A nanobody on a greasy, acid-edged strand face: mutations against an HMA domain

The target is an HMA domain-containing protein from Mesonia hippocampi, and the sequence used here may be one domain of it. HMA domains are small folds best known for binding metal ions.

Target sequence: MIVAIFKTDIVQEKEAQEIVDQLKNKLPAYEINFDLEDCDNILRVYGTSDKTNFVVRFMSNMGFQCVPIL

The site poses a mixed chemical problem. Target strands present hydrophobic I2, V3, I5, F34 and I42, interspersed with polar or charged E31, N33, D35, R44 and Y46. Loops at the edges add M1, acidic D38 and D40, and greasy I69 and L70. A binder must cover the oily surface while giving the charged groups suitable partners.

The binder is a nanobody, a single antibody domain that makes most of its contacts through three loops, CDR1 to CDR3. Its residues are numbered sequentially along the chain, not by an antibody scheme.

Starting nanobody: QVQLQESGGGSVQAGGSLRLSCVASGSVSSIIVLDWYRQAPGKQRELVAGIILGRWKMYGDFVKGRFTISRDNAKNTVYLQMDSLKPEDTAVYYCAAITLTASGLQYDYWGHGTQVTVSS

Co-folded model of the target and the binder:
Amino acid sequence: MIVAIFKTDIVQEKEAQEIVDQLKNKLPAYEINFDLEDCDNILRVYGTSDKTNFVVRFMSNMGFQCVPIL
Amino acid sequence: QVQLQESGGGSVQAGGSLRLSCVASGSVSSIIVLDWYRQAPGKQRELVAGIILGRWKMYGDFVKGRFTISRDNAKNTVYLQMDSLKPEDTAVYYCAAITLTASGLQYDYWGHGTQVTVSS
């Protein structure tokens, strides 16, 4: 199992939930979680393979910044 | 190698509280994620809470402010404070860790689990 961790520029809870839902549709066996408590806006993606590049491209296509931190 | 040992499980009435502990030993400096998961019979395991890089806390949607994850770095111990317990919180609770090696490989480690039973 592989975890990927990202800092993002998503600040609204509604947008974070929509991204989580869409990522779960694309990666149905993955655990997808978002933390918006601080200014870091952390996205966690955990599953069978490293999806770092997929997530970065997905977030960019949606208009958000997404920087891997591992 | 990382070893994880849970404790603090038990039986409690609805509305009660429990505090779970997980002691990590071995190559603890390589840990990048420490989690609590739970699994009820016949259900998939689910994330309860996690600490990422010793800093960012995450909670499963069902927690709704009832549980708090914390850690004591001096004791290599992670805690789960569970308040306002409901019968649906009945499950085996597992401590889990993800490590990252210098070569960039990740490994998962799991404790044996501790039973939490909440009666109405």

In the starting model, CDR1 places I32 on target L70 and pairs D35 with target R44 in a salt bridge. CDR2 runs across the middle: I52 lies on I5 and R44, L53 on L70, W56 and M58 around I42, and R55 pairs with D40. CDR3 supplies I98, Q106 and D108 near the target's first strand, while framework residues Y37 and L47 reach R44.

No binding measurements support what follows; structures and outcomes alike are computed. Each trial is compared with the parent sequence, the best design up to that point.

1. Trial 1 combined M58L + I98V + D108P. In the parent sequence, M58 in CDR2 covered target N33, F34, D35, I42 and R44. In CDR3, I98 lay against V3 and Y46, while D108 touched M1 and hydrogen-bonded to its backbone and to Y46. The combination is predicted to be strongly deleterious, so the parent sequence stayed unchanged. The model no longer placed the complex reliably, leaving no new contacts to interpret. The three mutations cannot be separated here, though proline certainly removes the polar side chain at 108.

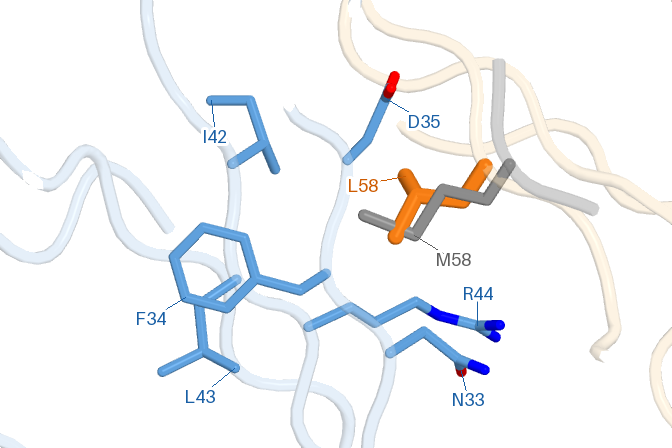
The M58L mutation, with the old side chain in gray, the new one in orange, and target residues N33, F34, D35, I42, L43 and R44 in blue. Each close-up shows one of several predicted models, with close polar atoms joined by dashes; the text counts only contacts that most of the models share.

2. Trial 2 made a single CDR2 mutation, W56K. W56 spread over target K7, D40, I42 and I69, and also hydrogen-bonded to D40. This change is predicted to impair binding severely, and W56 was kept. No dependable arrangement of the complex emerged. Lysine might have been expected to suit the nearby aspartates, but it lacks an aromatic ring to cover the greasy surface, which probably matters more.

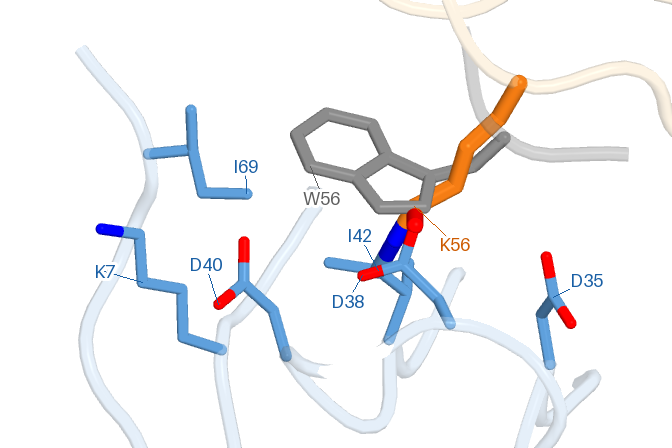
The W56K mutation beside target residues K7, D35, D38, D40, I42 and I69.

3. Trial 3 tested D108P alone. The CDR3 aspartate made hydrogen bonds to the backbone of target M1 and to Y46, and rested against M1. The result was a large predicted loss, and D108 remained. Again the model could not settle the complex with confidence. Proline's side chain cannot form those hydrogen bonds, a likely part of the problem.

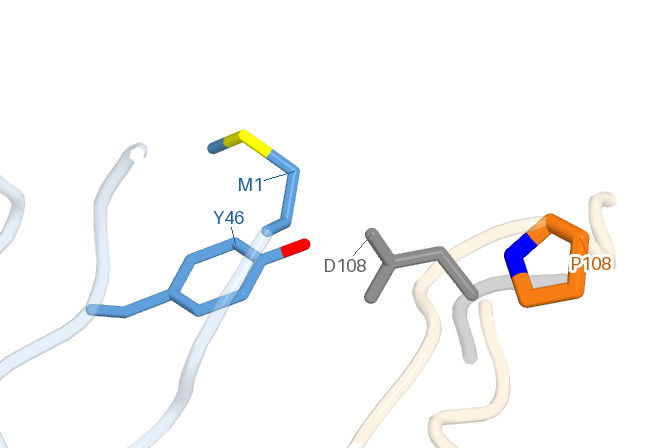
The D108P mutation near target residues M1 and Y46.

4. Trial 4 replaced another CDR3 residue, I98W. I98 sat against target V3 and Y46, a compact hydrophobic residue facing an aliphatic one and an aromatic one. Tryptophan here is predicted to be strongly deleterious, so the parent sequence kept I98. The new contacts are unknown because the predicted placement was unreliable. Tryptophan is much larger than isoleucine, and its bulk may be too much for this spot.

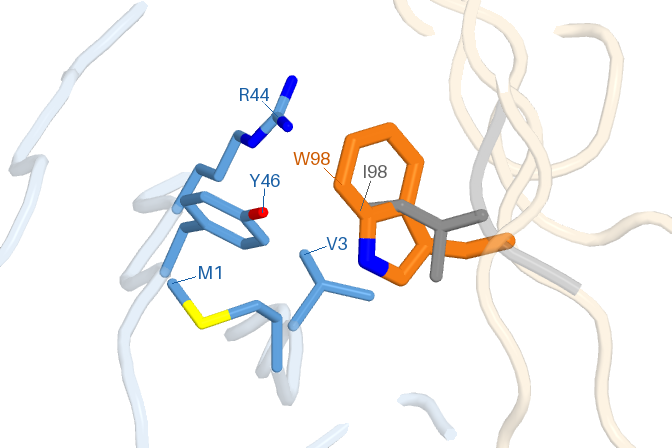
The I98W mutation among target residues M1, V3, R44 and Y46.

5. Trial 5 returned to CDR2 with W56H. The tryptophan covered K7, D40, I42 and I69 on the target and hydrogen-bonded to D40. Histidine is predicted to be neutral, and the parent sequence was not replaced. H56 still lay on D40 and I42, but its hydrogen bond went to D38 instead. The backbone of binder K57 gained a hydrogen bond to target D35, while L47 lost its contact with R44. Histidine is smaller but still aromatic and polar, which may explain why it was tolerated.

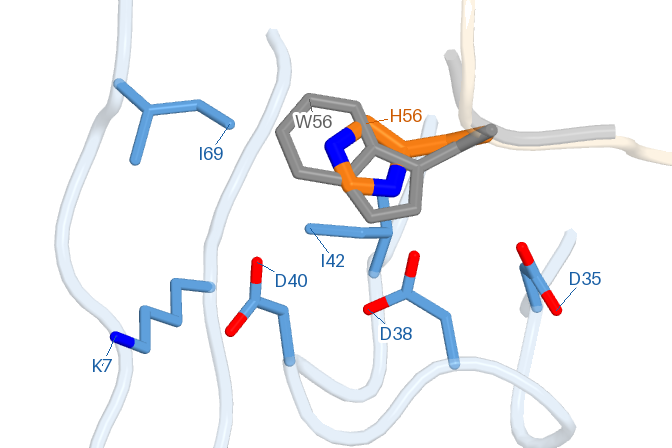
The W56H mutation with target residues K7, D35, D38, D40, I42 and I69.

6. Trial 6 brought together W56Y + I98F + D108A. The original W56 covered K7, D40, I42 and I69 and hydrogen-bonded to D40; I98 met V3 and Y46; D108 bonded to Y46 and the backbone of M1. Together the changes are predicted to be deleterious, and none was carried forward. Y56 kept the D40 hydrogen bond and lay on D38, D40 and I42, and F98 still met V3 and Y46. A108 had no lasting contact with the target. Alanine's inability to replace the lost side-chain hydrogen bonds may have contributed, but the blame cannot be assigned within this group.

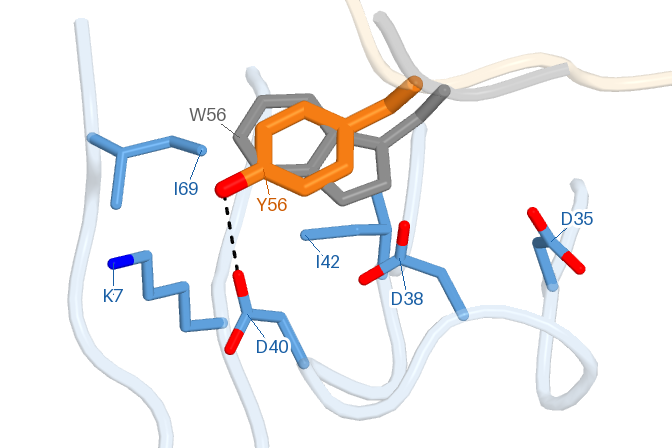
The W56Y mutation facing target residues K7, D35, D38, D40, I42 and I69.

7. Trial 7 made the small CDR2 change I52V. I52 rested on target I5 and also touched R44. Shortening it is predicted to improve binding, so I52V entered the parent sequence. V52 kept its contact with I5 but gave up R44. Elsewhere, W56 picked up D35 and lost K7, the K57 backbone gained a hydrogen bond to D35, and L47 let go of R44. A slightly smaller hydrophobic side chain may simply fit better against I5.

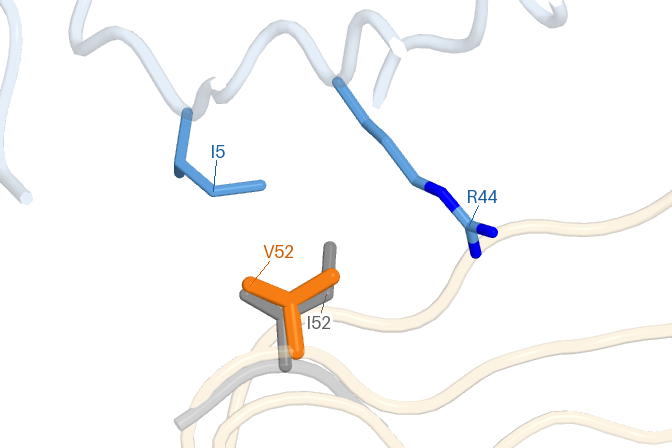
The I52V mutation beside target residues I5 and R44.

8. Trial 8 isolated I98F in the updated parent sequence. I98 still lay against target V3 and Y46. Phenylalanine brought a large predicted loss and was not retained. F98 met the same V3 and Y46, and L47 regained R44. However, V33 lost V3, and D108 lost its contact and backbone hydrogen bond with M1. The larger ring may have disturbed these neighbours even though its own contacts looked intact.

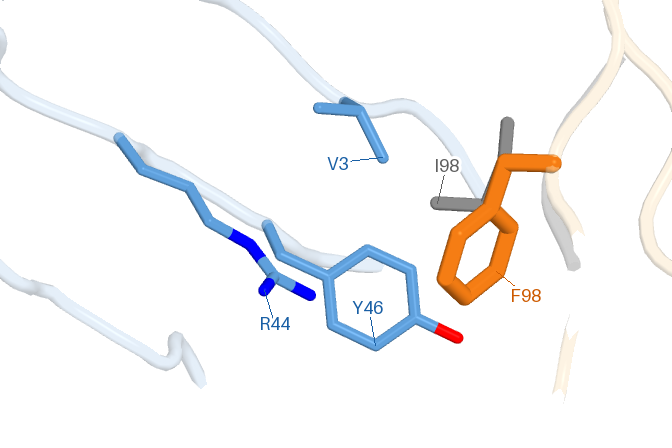
The I98F mutation near target residues V3, R44 and Y46.

9. Trial 9 changed a charged CDR2 residue, R55H. In this parent sequence, R55 formed salt bridges with target D38 and D40. The mutation is predicted to be deleterious, so R55 stayed. H55 made no steady contact with the target. Histidine is shorter than arginine and less reliably charged, a plausible reason for losing its hold on the acidic loop.

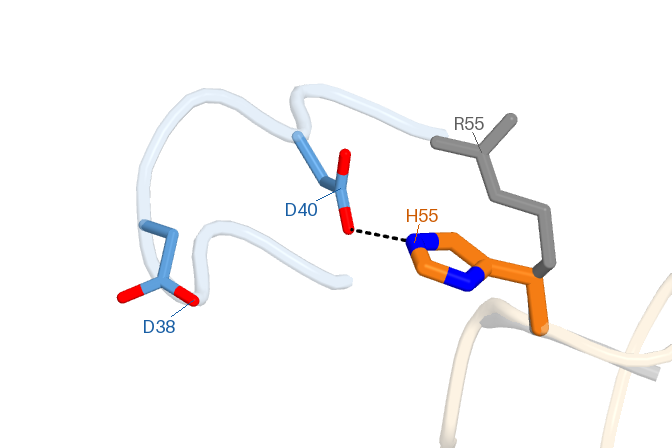
The R55H mutation with target residues D38 and D40.

10. Trial 10 joined D35G + K57G + D108V. D35 formed a salt bridge with target R44, the backbone of K57 hydrogen-bonded to target D35, and D108 bonded to Y46 and the backbone of M1. This set is predicted to impair binding strongly, and the parent sequence was unchanged. The complex could not be placed with confidence. Neither glycine nor valine can supply the charge or side-chain hydrogen bonds of the aspartates they replaced, but the separate effects remain unknown.

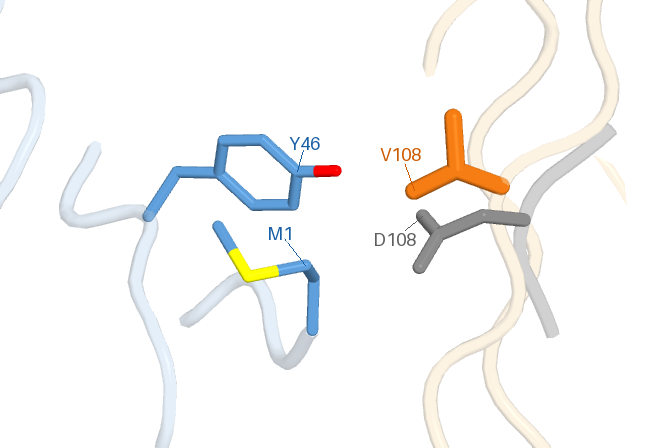
The D108V mutation laid onto the earlier design's pose, with target residues M1 and Y46.

11. Trial 11 tested Y59R at the far end of CDR2. Y59 made only marginal contact with target N33. Arginine is nevertheless predicted to be strongly deleterious, and Y59 was kept. R59 touched N33 just as lightly, while W56 lost its contact with D35. These modest differences do not explain so large a drop.

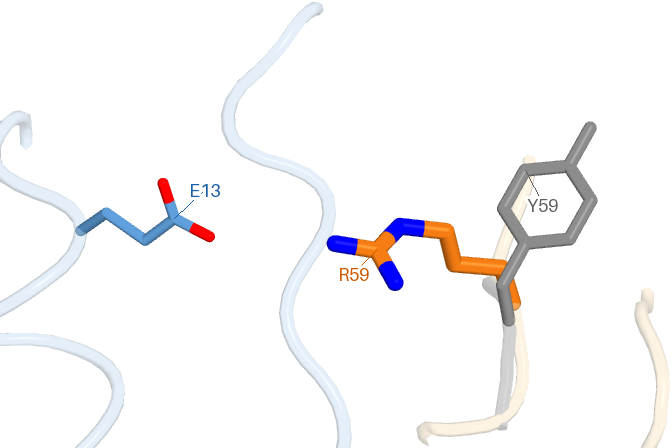
The Y59R mutation and target residue E13.

12. Trial 12 shortened another CDR2 side chain, L53V. L53 rested on target L70 at the hydrophobic edge of the site. The predicted loss was large, and leucine remained in the parent sequence. The model offered no trustworthy arrangement from which to read V53's contacts. Valine is still hydrophobic but shorter, so reduced reach toward the loop is a reasonable inference.

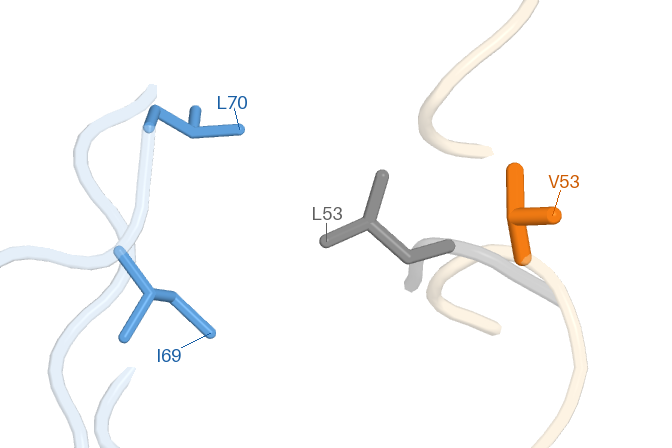
The L53V mutation laid onto the earlier design's pose, with target residues I69 and L70.

13. Trial 13 combined Y59M + L100R + D108K. Y59 only grazed N33, L100 had no steady target contact, and D108 held Y46 and M1, including the M1 backbone. The trio is predicted to be strongly deleterious and was set aside. M59 still grazed N33, R100 now lay on L70, and K108 touched and hydrogen-bonded to Y46 but lost M1. Replacing a negative charge with a positive one at 108 may have hurt, though the other mutations could be responsible.

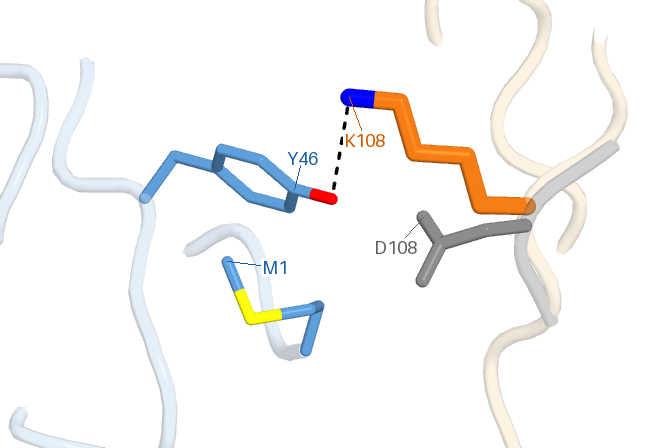
The D108K mutation beside target residues M1 and Y46.

14. Trial 14 tested M58I alone. M58 stretched over target N33, F34, D35, I42 and R44. Isoleucine is predicted to impair binding badly, so methionine was retained. I58 stayed against N33, F34 and D35 but no longer reached I42 or R44. Its shorter side chain probably cannot span the surface that methionine covers.

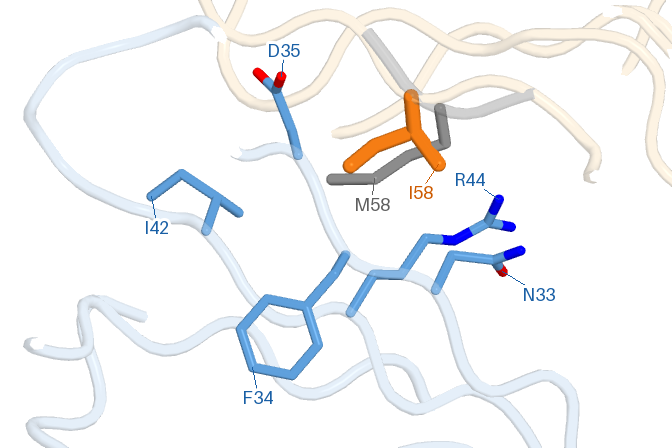
The M58I mutation over target residues N33, F34, D35, I42 and R44.

15. Trial 15 joined L34D + W56Y + D108H. L34 in CDR1 had no steady target contact. W56 lay on D35, D38, D40, I42 and I69, with hydrogen bonds to D38 and D40, while D108 bonded to Y46 and the M1 backbone. The combination is predicted to be beneficial, and all three mutations entered the parent sequence alongside I52V. D34 still made no steady contact. Y56 gave up I69 and the D38 hydrogen bond but kept the one to D40; H108 preserved the aspartate's hydrogen bonds and added contact with the Y46 surface. L53 also gained I69. Histidine's aromatic, polar side chain may suit Y46, but the gain belongs to the group.

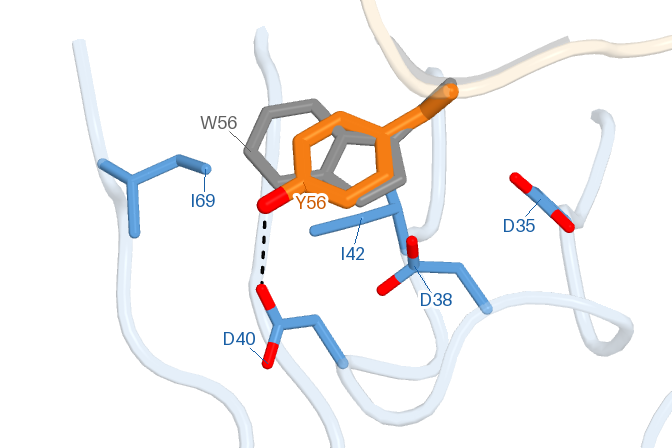
The W56Y mutation among target residues D35, D38, D40, I42 and I69.

16. Trial 16 combined V52I + Y56W + K57T. V52 rested on I5; Y56 covered D35, D38, D40 and I42 and hydrogen-bonded to D40; K57 used its backbone to bond to target D35. A large predicted loss followed, leaving the parent sequence as it was. I52 regained R44, and W56 regained I69 and the D38 hydrogen bond but lost D35. T57 kept the backbone bond. L53 lost I69, and H108 lost its bond to the M1 backbone. Larger side chains at 52 and 56 may have unsettled the surroundings, but K57T could also have contributed.

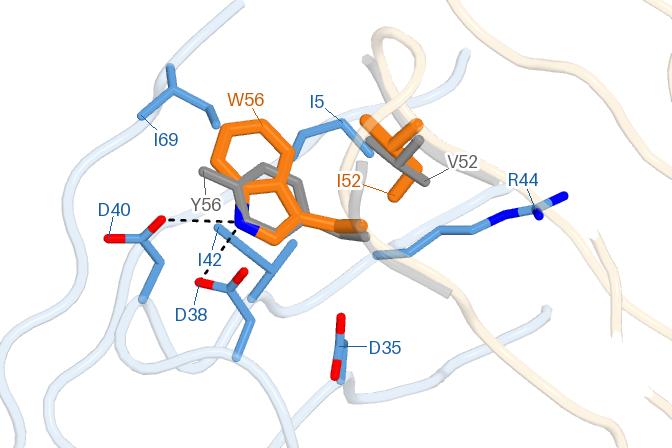
The Y56W and V52I mutations with target residues I5, D35, D38, D40, I42, R44 and I69.

17. Trial 17 made the CDR1 mutation D35S. The binder's D35 formed a salt bridge with target R44. Serine is predicted to be strongly deleterious, and the aspartate was kept. No reliable placement was available to show what S35 touched. Serine is polar but uncharged, so it cannot replace the salt bridge, the likeliest reason for the loss.

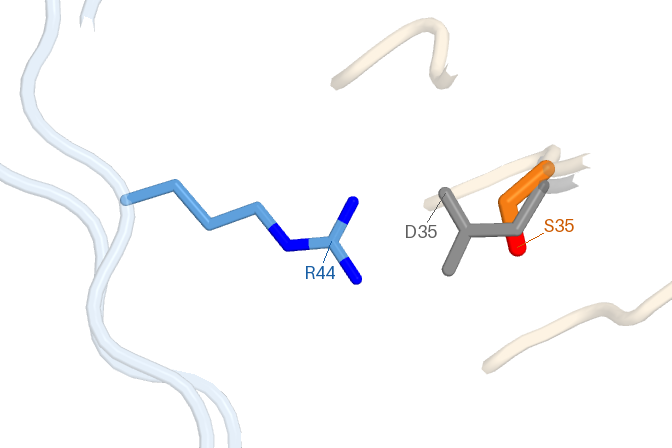
The D35S mutation laid onto the earlier design's pose, with target residue R44.

18. Trial 18 put D35S together with I32L and L100F. I32 lay on target L70, D35 paired with R44, and L100 had no steady contact. The set is predicted to impair binding greatly, and none of it was adopted. The predicted complex was again too uncertain to interpret. Loss of the negative charge at 35 is enough to expect trouble, given the single mutation's result; the effects of I32L and L100F cannot be judged.

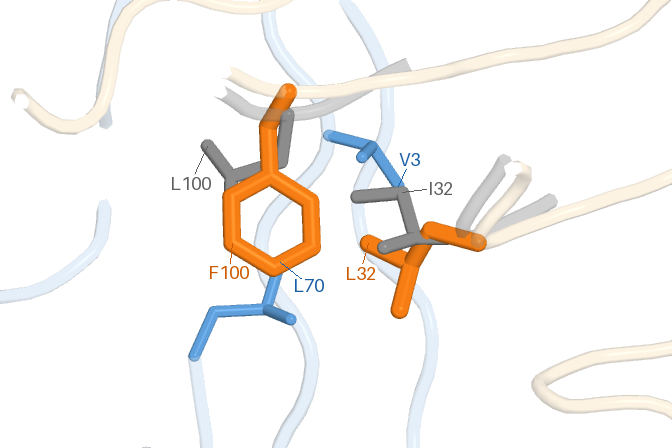
The I32L and L100F mutations laid onto the earlier design's pose, with target residues V3 and L70.

19. Trial 19 changed H108S in CDR3. H108 hydrogen-bonded to Y46 and the backbone of M1, and lay against both residues. Serine made essentially no predicted difference, so H108 was retained. S108 kept the hydrogen bond to Y46 but lost the other contacts. A small polar side chain may therefore be adequate here, even without holding M1.

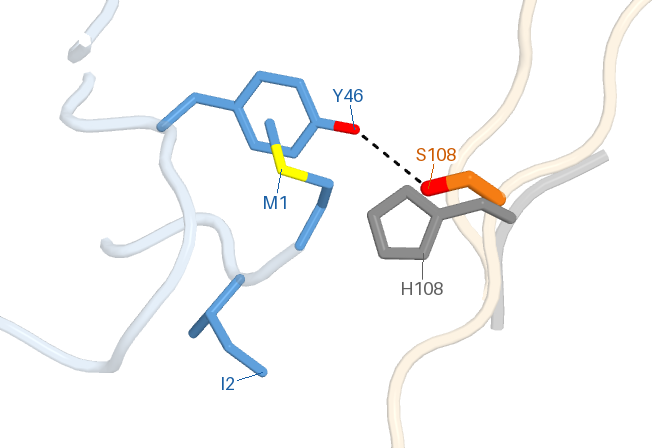
The H108S mutation near target residues M1, I2 and Y46.

The best design overall was the parent sequence established in trial 15, carrying L34D + I52V + W56Y + D108H relative to the start. It is predicted to bind far better than the starting nanobody, although its modelled interface is only moderately confident.

Final nanobody: QVQLQESGGGSVQAGGSLRLSCVASGSVSSIIVDDWYRQAPGKQRELVAGIVLGRYKMYGDFVKGRFTISRDNAKNTVYLQMDSLKPEDTAVYYCAAITLTASGLQYHYWGHGTQVTVSS

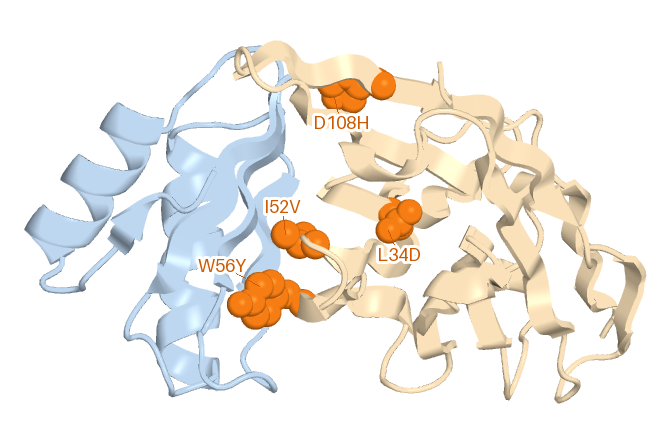
The whole final complex, with the target in pale blue, the binder in pale orange, and side chains that differ from the start shown as orange spheres.

What this target wants from a binder

The predictions favor a binder that matches the site's mixture of oil and charge. At 35, keep a negative charge opposite target R44: serine alone was strongly unfavorable, and every combination that removed the aspartate also failed to improve on its parent. At 55, arginine suits target D38 and D40, whereas histidine lost that connection.

The hydrophobic positions need particular sizes. Methionine at 58 covers the central strands better than isoleucine is predicted to do, and the combination containing leucine also fared poorly. Leucine at 53 is preferred to valine near I69 and L70. At 52, valine is favored over isoleucine against I5. At 98, isoleucine is the safest choice: tryptophan and phenylalanine were each strongly unfavorable alone, while valine was tried only in a losing group.

Position 56 favors an aromatic side chain with some polar character, over I42 and beside D38 and D40. Tryptophan and histidine were predicted to be about equal, and lysine was much worse. Tyrosine belongs to the best design, but it also appeared in a losing combination, so its own effect is unresolved.

At 108, favor a side chain that can hydrogen-bond to Y46. Histidine and serine were nearly equivalent in the final background, and aspartate served the earlier designs. Avoid proline; alanine, valine and lysine are doubtful, having been tested only within losing combinations. Lysine kept the Y46 bond, so that bond alone does not guarantee success.

Finally, a position with little contact is not automatically free to change. Arginine at 59 was strongly unfavorable for reasons the contacts do not reveal. The value of aspartate at 34 is equally unclear, since it arrived with other mutations and touched nothing steadily. Where the contacts are silent, the predictions favor caution and single mutations that can settle the question.